The target is a C-type lectin domain-containing protein from Cypriniformes, possibly a single domain of it.

Target sequence: KLCCDWSHHHTHLSLFFLLVRQKETWEGALEYCRSHYNDLASLSTADKMNSALLEITQAEYVWTGLRFLAGDWFWVSGDDLDYTAWYQNEQPQCPDRDLRCGALDMQTKLWTHRNCEEKLSFVCQ

Starting binder: MSSEEKAREFLRALKKAFLSGEDLLAAAPPIEKRLKKIEEDEEISEETKEEARELRELIEIERKANQ

Predicted structure:
């Protein structure tokens, strides 16, 4: 109710997503984020999703930390994958071998799986 | 599916990924986290918990070999 709460203001400032316009493969983006920041972005809650969307401008797709390995999808940061925002509300169950990396589609504002070798802008956290 | 059956299915997929050369190190944090949950779940058989522990140790060895 109180919109002037200092703790609420600090929470907004502590959500740190950085758009990197340099286009990289998913593995290149992961290496970049882990070398310069913390990790590829985990959009693991609605709040994180909204914060990331505010930072992303002039991009069609951006890589996120979403990766299919060992038969399942993971956030590579280790965040739980309880919240989902897949395009058409359909988590890919058996993605083709080369389509096992997750990106945020800026037209739909939803997740899609794409070719991991594709060079895209990306979001670090 | 039961917790035991879900755990066995995950371990089978993880073993298959190891043998096929998938880059599991990229997702080592969440994979290790899930393996620890299996090891700590009282509804999981001791045999399955031992398999989870062995795989977690293999991932740790691989991670250290790449440092």
């Amino acid at each position: 109710k109180l919109c002037c709460d200092w703790s609420h203001h600090h929470t907004h400032l502590s959500l740190f997503f950085l758009l990197v316009r340099q286009k990289e493969t998913w593995e290149g983006a992961l290496e970049y984020c882990r070398s310069h920041y913390n990790d590829l972005a985990s959009l693991s809650t609605a709040d994180k999703m909204n914060s990331a969307l505010l930072e992303i401008t002039q991009a069609e797709y951006v890589w996120t930390g979403l990766r299919f390995l060992a038969g399942d999808w993971f956030w590579v940061s280790g965040d739980d994958l309880d919240y989902t925002a897949w395009y058409q509300n359909e988590q890919p169950q058996c993605p083709d071998r080369d389509l096992r990396c997750g990106a945020l589609d800026m037209q739909t504002k939803l997740w899609t799986h794409r070719n991991c070798e594709e060079k895209l802008s990306f979001v670090c956290q | 599916m039961s917790s035991e059956e879900k755990a066995r299915e995950f371990l089978r997929a993880l073993k298959k990924a190891f043998l096929s050369g998938e880059d599991l190190l990229a997702a080592a944090p969440p994979i290790e986290k899930r393996l620890k949950k299996i090891e700590e779940d009282e509804e999981i058989s001791e045999e399955t918990k031992e398999e989870a522990r062995e795989l977690r140790e293999l991932i740790e060895i691989e991670r250290k070999a790449n440092q």

All structures and binding effects described here are computed predictions, not laboratory measurements.

## Candidate 1

Problem: Does the binder mutation Ile31Arg give tighter or looser predicted binding than the incumbent, the best design so far?

Solution: Much looser. In helix 2, Ile31 rests against target Phe74, whereas the variant cannot be placed reliably. A long, charged side chain probably suits this hydrophobic spot poorly.

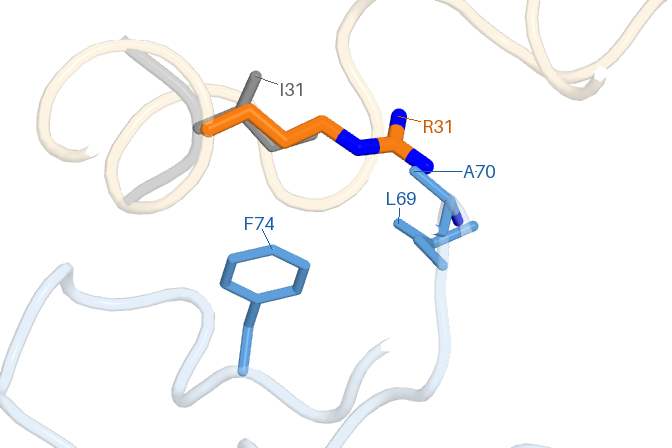
Ile31Arg, overlaid on the earlier design's pose near target Leu69, Ala70 and Phe74, with the old side chain gray, the new orange and target residues blue. Dashes in these pictures mark polar contacts in a single prediction; the text goes by what most predictions agree on, which may be fewer bonds.

## Candidate 2

Problem: How would predicted binding shift with Leu14Pro?

Solution: It would likely weaken sharply. Leu14 meets target Ala70, and with proline no dependable pose emerges. Proline lacks a backbone amide hydrogen and may distort helix 1.

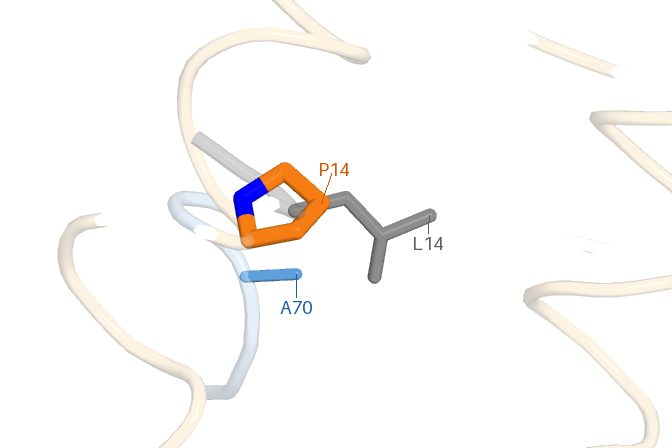
Leu14Pro beside target Ala70.

## Candidate 3

Problem: Which is predicted to bind more strongly, Pro29Glu or the incumbent?

Solution: Neither; they look equivalent. Both side chains only graze target Val76, Ser77 and Gly78, so this edge of helix 2 seems to tolerate a charge. The incumbent stays.

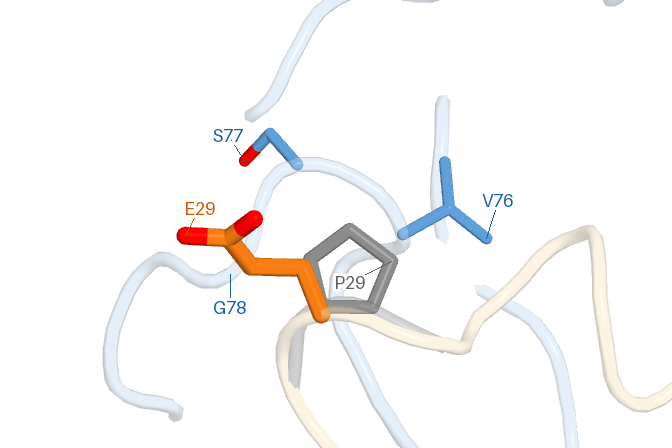
Pro29Glu near target Val76, Ser77 and Gly78.

## Candidate 4

Problem: How would Ala26Gly change the modelled interaction?

Solution: It would weaken it. Glycine keeps the backbone hydrogen bond to target Arg34 but loses alanine's contact with target Trp26, and binder Ile31 leaves target Phe74. The methyl group plausibly provides both packing and stability in helix 2.

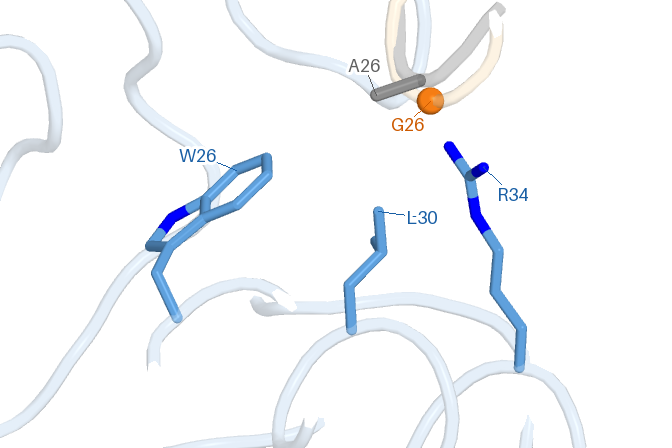
Ala26Gly with target Trp26, Leu30 and Arg34.

## Candidate 5

Problem: Is predicted binding stronger or weaker with Ala17Phe?

Solution: Weaker. Ala17, in helix 1, lies against target Ala70, while the variant's placement is uncertain. An aromatic ring may be too bulky beside this target loop.

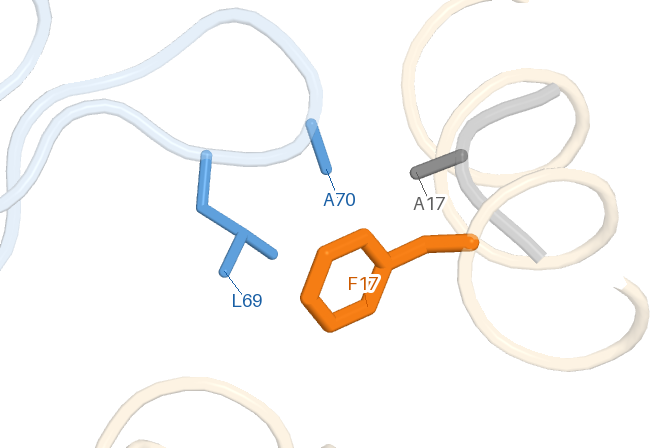
Ala17Phe near target Leu69 and Ala70.

## Candidate 6

Problem: Is Leu24Gln expected to bind more tightly or more loosely than the incumbent?

Solution: More loosely. Leu24, in helix 2, brushes target Leu69 and Ala70; glutamine holds no lasting contact. Binder Ile31 gains target Leu69, but binder Phe10 loses target Phe74, and binder Lys33 loses its hydrogen bond to the target's Gly78 backbone. A polar group here may unsettle the surrounding packing.

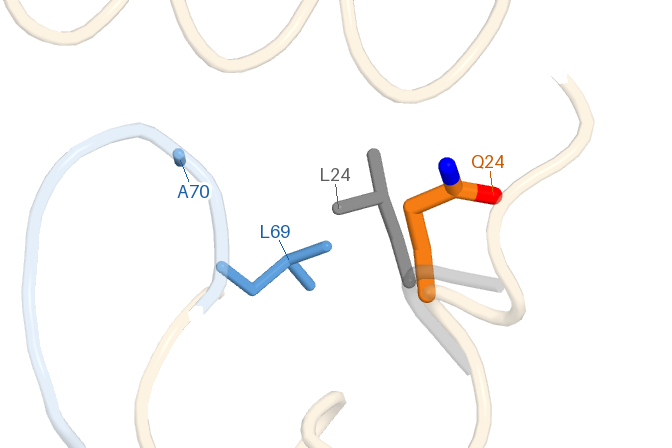
Leu24Gln near target Leu69 and Ala70.

## Candidate 7

Problem: How would modelled binding shift if the binder took on Arg34Gln?

Solution: It would likely weaken. The binder's Arg34, in helix 2, forms a salt bridge with target Asp72 and leans on target Phe74. The variant has no trustworthy pose, perhaps because glutamine is shorter and uncharged.

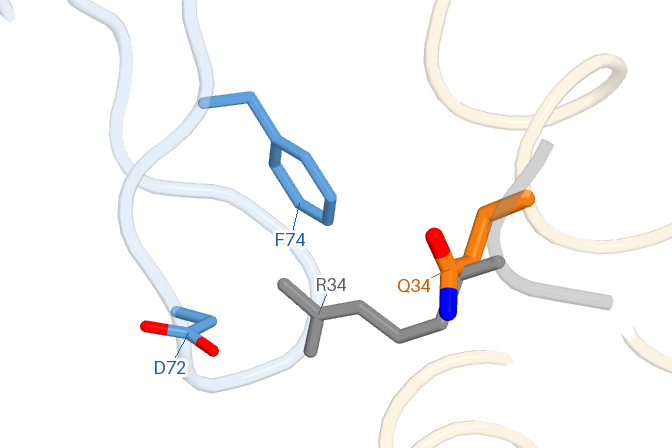
Arg34Gln with target Asp72 and Phe74.

## Candidate 8

Problem: Between Ala13Ile and the incumbent, which has the stronger predicted binding?

Solution: The incumbent. Ala13, in helix 1, sits against target Ala70, and isoleucine leaves the binding geometry unresolved. Its branched side chain probably crowds the target loop.

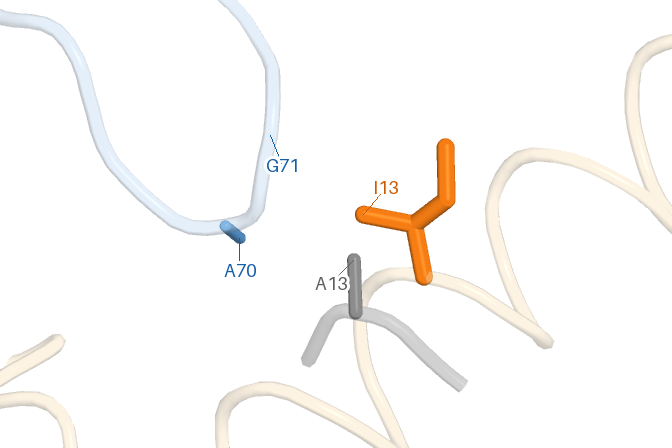
Ala13Ile beside target Ala70 and Gly71.

## Candidate 9

Problem: What would Arg34Tyr do to the predicted interaction?

Solution: It would weaken it. Tyrosine could in principle replace arginine's packing against target Phe74, but not its salt bridge to target Asp72, and no convincing pose appears. Together with glutamine, this suggests that positive charge matters here.

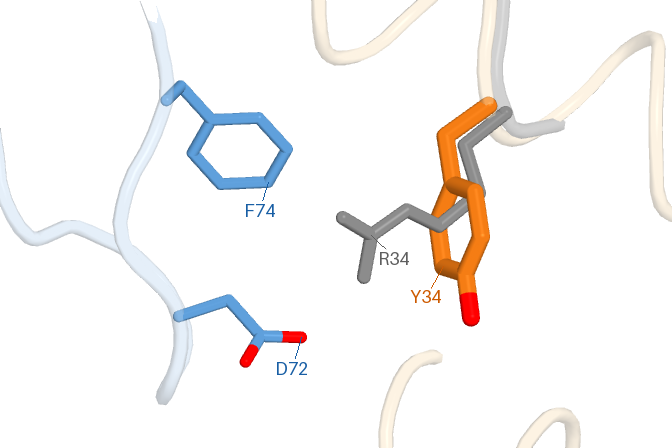
Arg34Tyr with target Asp72 and Phe74.

## Candidate 10

Problem: Which word fits the computed binding of Pro30Leu, stronger or weaker?

Solution: Weaker, by a wide margin. Pro30, in helix 2, nestles against target Phe74, Val76 and Gly78; the leucine variant finds no reliable placement. Both residues are nonpolar, so proline's compact shape is probably what counts.

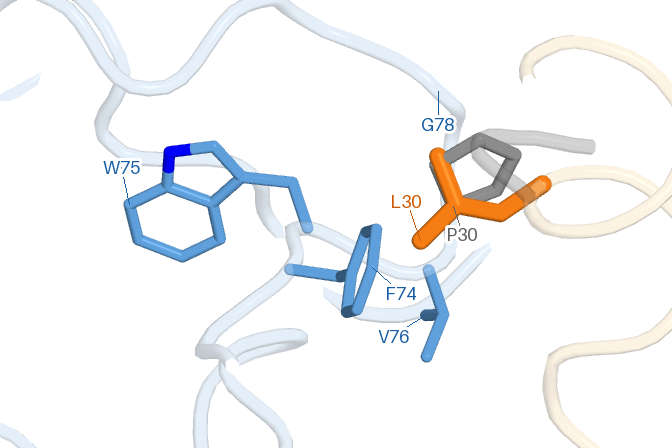
Pro30Leu among target Phe74, Trp75, Val76 and Gly78.

## Candidate 11

Problem: Is Ser20Glu predicted to be a tighter or looser binder than the incumbent?

Solution: Tighter, and it becomes the incumbent. Neither residue at this helix 1 position keeps a persistent hold on the target, so the contacts do not explain the gain.

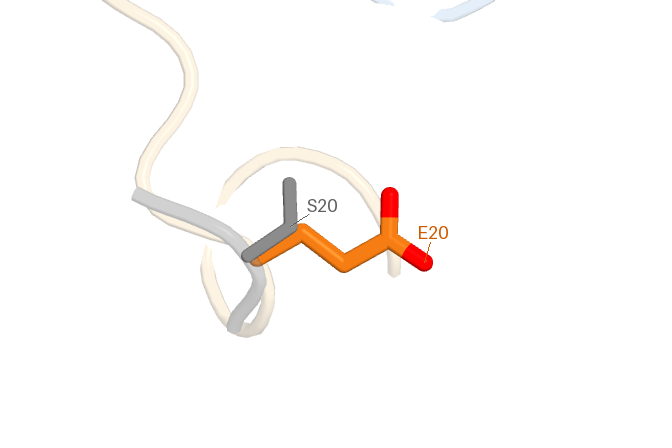
Ser20Glu, with no target residue close enough to draw.

## Candidate 12

Problem: How would Ala27Val shift predicted binding?

Solution: It would probably weaken it. Ala27, in helix 2, skims target Leu69, Phe74 and Val76. Valine presses against target Arg67 and Leu69, and binder Leu24 also engages target Leu69, but binder Glu22 loses its hydrogen bond to the target's Ala70 backbone. The added bulk may nudge the binder out of its best fit.

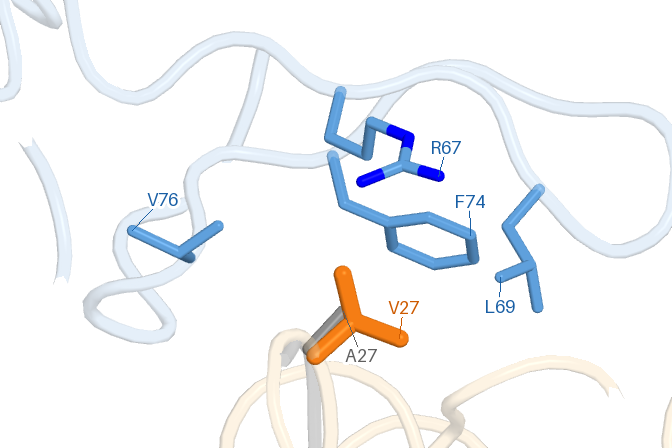
Ala27Val among target Arg67, Leu69, Phe74 and Val76.

## Candidate 13

Problem: Which ranks higher in predicted binding, Pro29Val or the incumbent?

Solution: The variant appears stronger and is carried forward. Like proline, valine makes only glancing contact with target Val76, Ser77 and Gly78, leaving the gain unexplained. Since glutamate made no difference, removing proline alone is unlikely to be the reason.

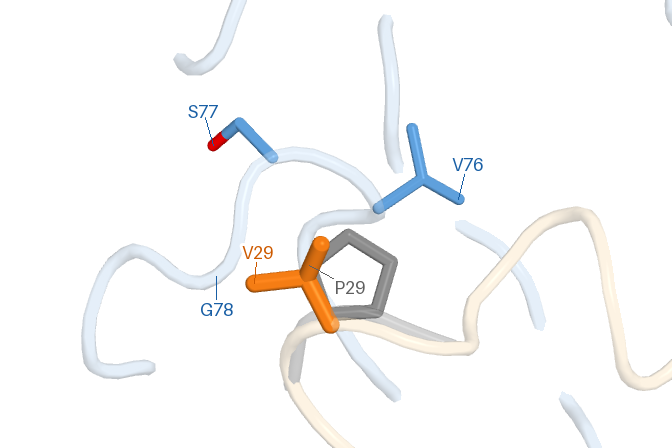
Pro29Val near target Val76, Ser77 and Gly78.

## Candidate 14

Problem: How would Asp23Asn change the computed interaction strength?

Solution: It likely wouldn't, so the incumbent stays. In the binder's loop, asparagine replaces a like-charge encounter with target Glu27 by a hydrogen bond. However, binder Ala17 loses its contact with target Ala70, and binder Glu22 its hydrogen bond to that residue's backbone. These effects may cancel.

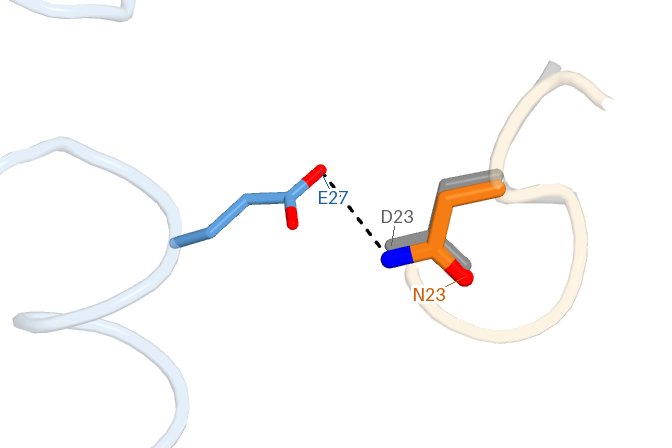
Asp23Asn beside target Glu27.

## Candidate 15

Problem: With Glu22Leu, is modelled binding stronger or weaker?

Solution: Weaker. From the binder's loop, Glu22 lies against target Leu69 and hydrogen-bonds to the target's Ala70 backbone. Leucine keeps neither contact, while binder Ala17 and Ile31 lose target Ala70 and Phe74, respectively. The polar side chain probably helps seat this loop.

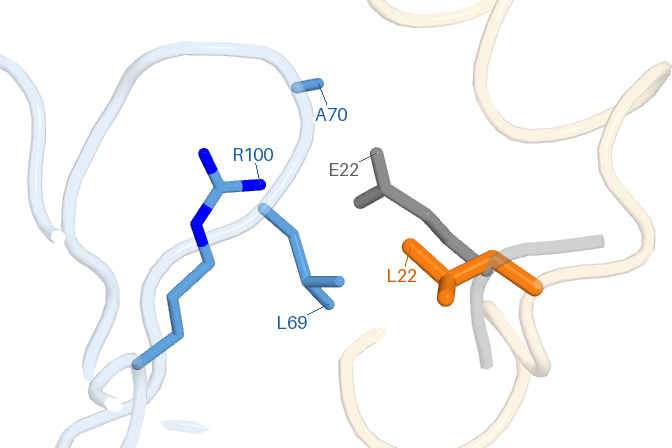
Glu22Leu near target Leu69, Ala70 and Arg100.

## Candidate 16

Problem: Does Leu58Ile tighten or loosen predicted binding?

Solution: Neither; it about matches the incumbent, which stays. Neither residue at this helix 3 position steadily engages the target, so a conservative swap plausibly matters little.

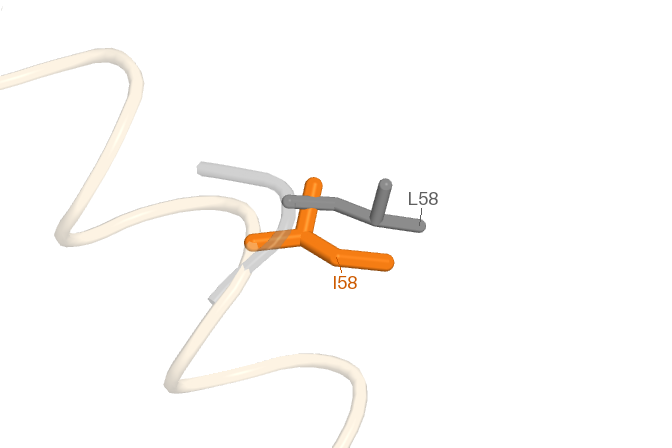
Leu58Ile, with no target residue near enough to show.

## Candidate 17

Problem: How would predicted binding respond to Leu24Val?

Solution: It would probably strengthen, and the mutation is kept. Leucine brushes target Leu69 and Ala70, valine only Leu69. Binder Phe10 gains packing with target Ala70, and binder Asp23 with target Glu27, although binder Ala17's contact and Glu22's hydrogen bond to target Ala70 disappear. Given the glutamine result, a smaller side chain that remains nonpolar may let neighbours settle better.

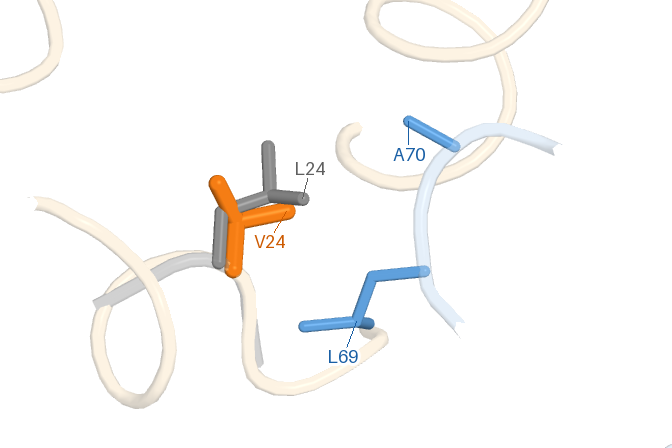
Leu24Val near target Leu69 and Ala70.

## The resulting design

The best design carries Ser20Glu, Pro29Val and Leu24Val, and is predicted to bind far better than the starting binder.

Final binder: MSSEEKAREFLRALKKAFLEGEDVLAAAVPIEKRLKKIEEDEEISEETKEEARELRELIEIERKANQ

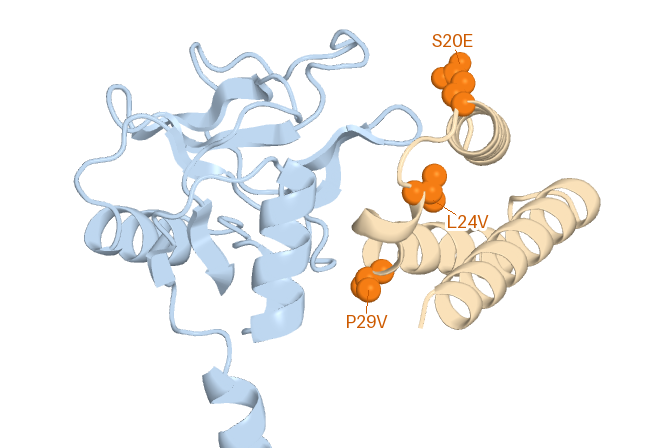
The final complex, with the target pale blue, the binder pale orange and side chains that differ from the start as orange spheres.

In its confidently modelled interface, binder Glu20 forms a salt bridge with target Arg97 and binder Val29 rests against target Ser77. Neither interaction is established when those mutations first appear.

## What this target wants

The predictions favor close nonpolar packing around target Phe74 and Ala70. Binder Phe10, Pro30 and Ile31 cover the former, while Phe10, Ala13 and Leu14 meet the latter. Alanine is preferred over the larger residues tried at binder positions 13, 17 and 27, and over glycine at 26, which faces target Trp26. Valine is favored at the peripheral positions 24 and 29.

Around this patch, the predictions favor complementary polar groups: binder Arg34 for target Asp72, binder Glu22 for target Arg100, binder Glu20 for target Arg97, and binder Lys33 for the target's Gly78 backbone.

The largest predicted losses come from arginine at binder position 31, proline at 14 and leucine at 30. It also appears best to avoid glutamine at 24 and neutral replacements for the charges at 22 and 34.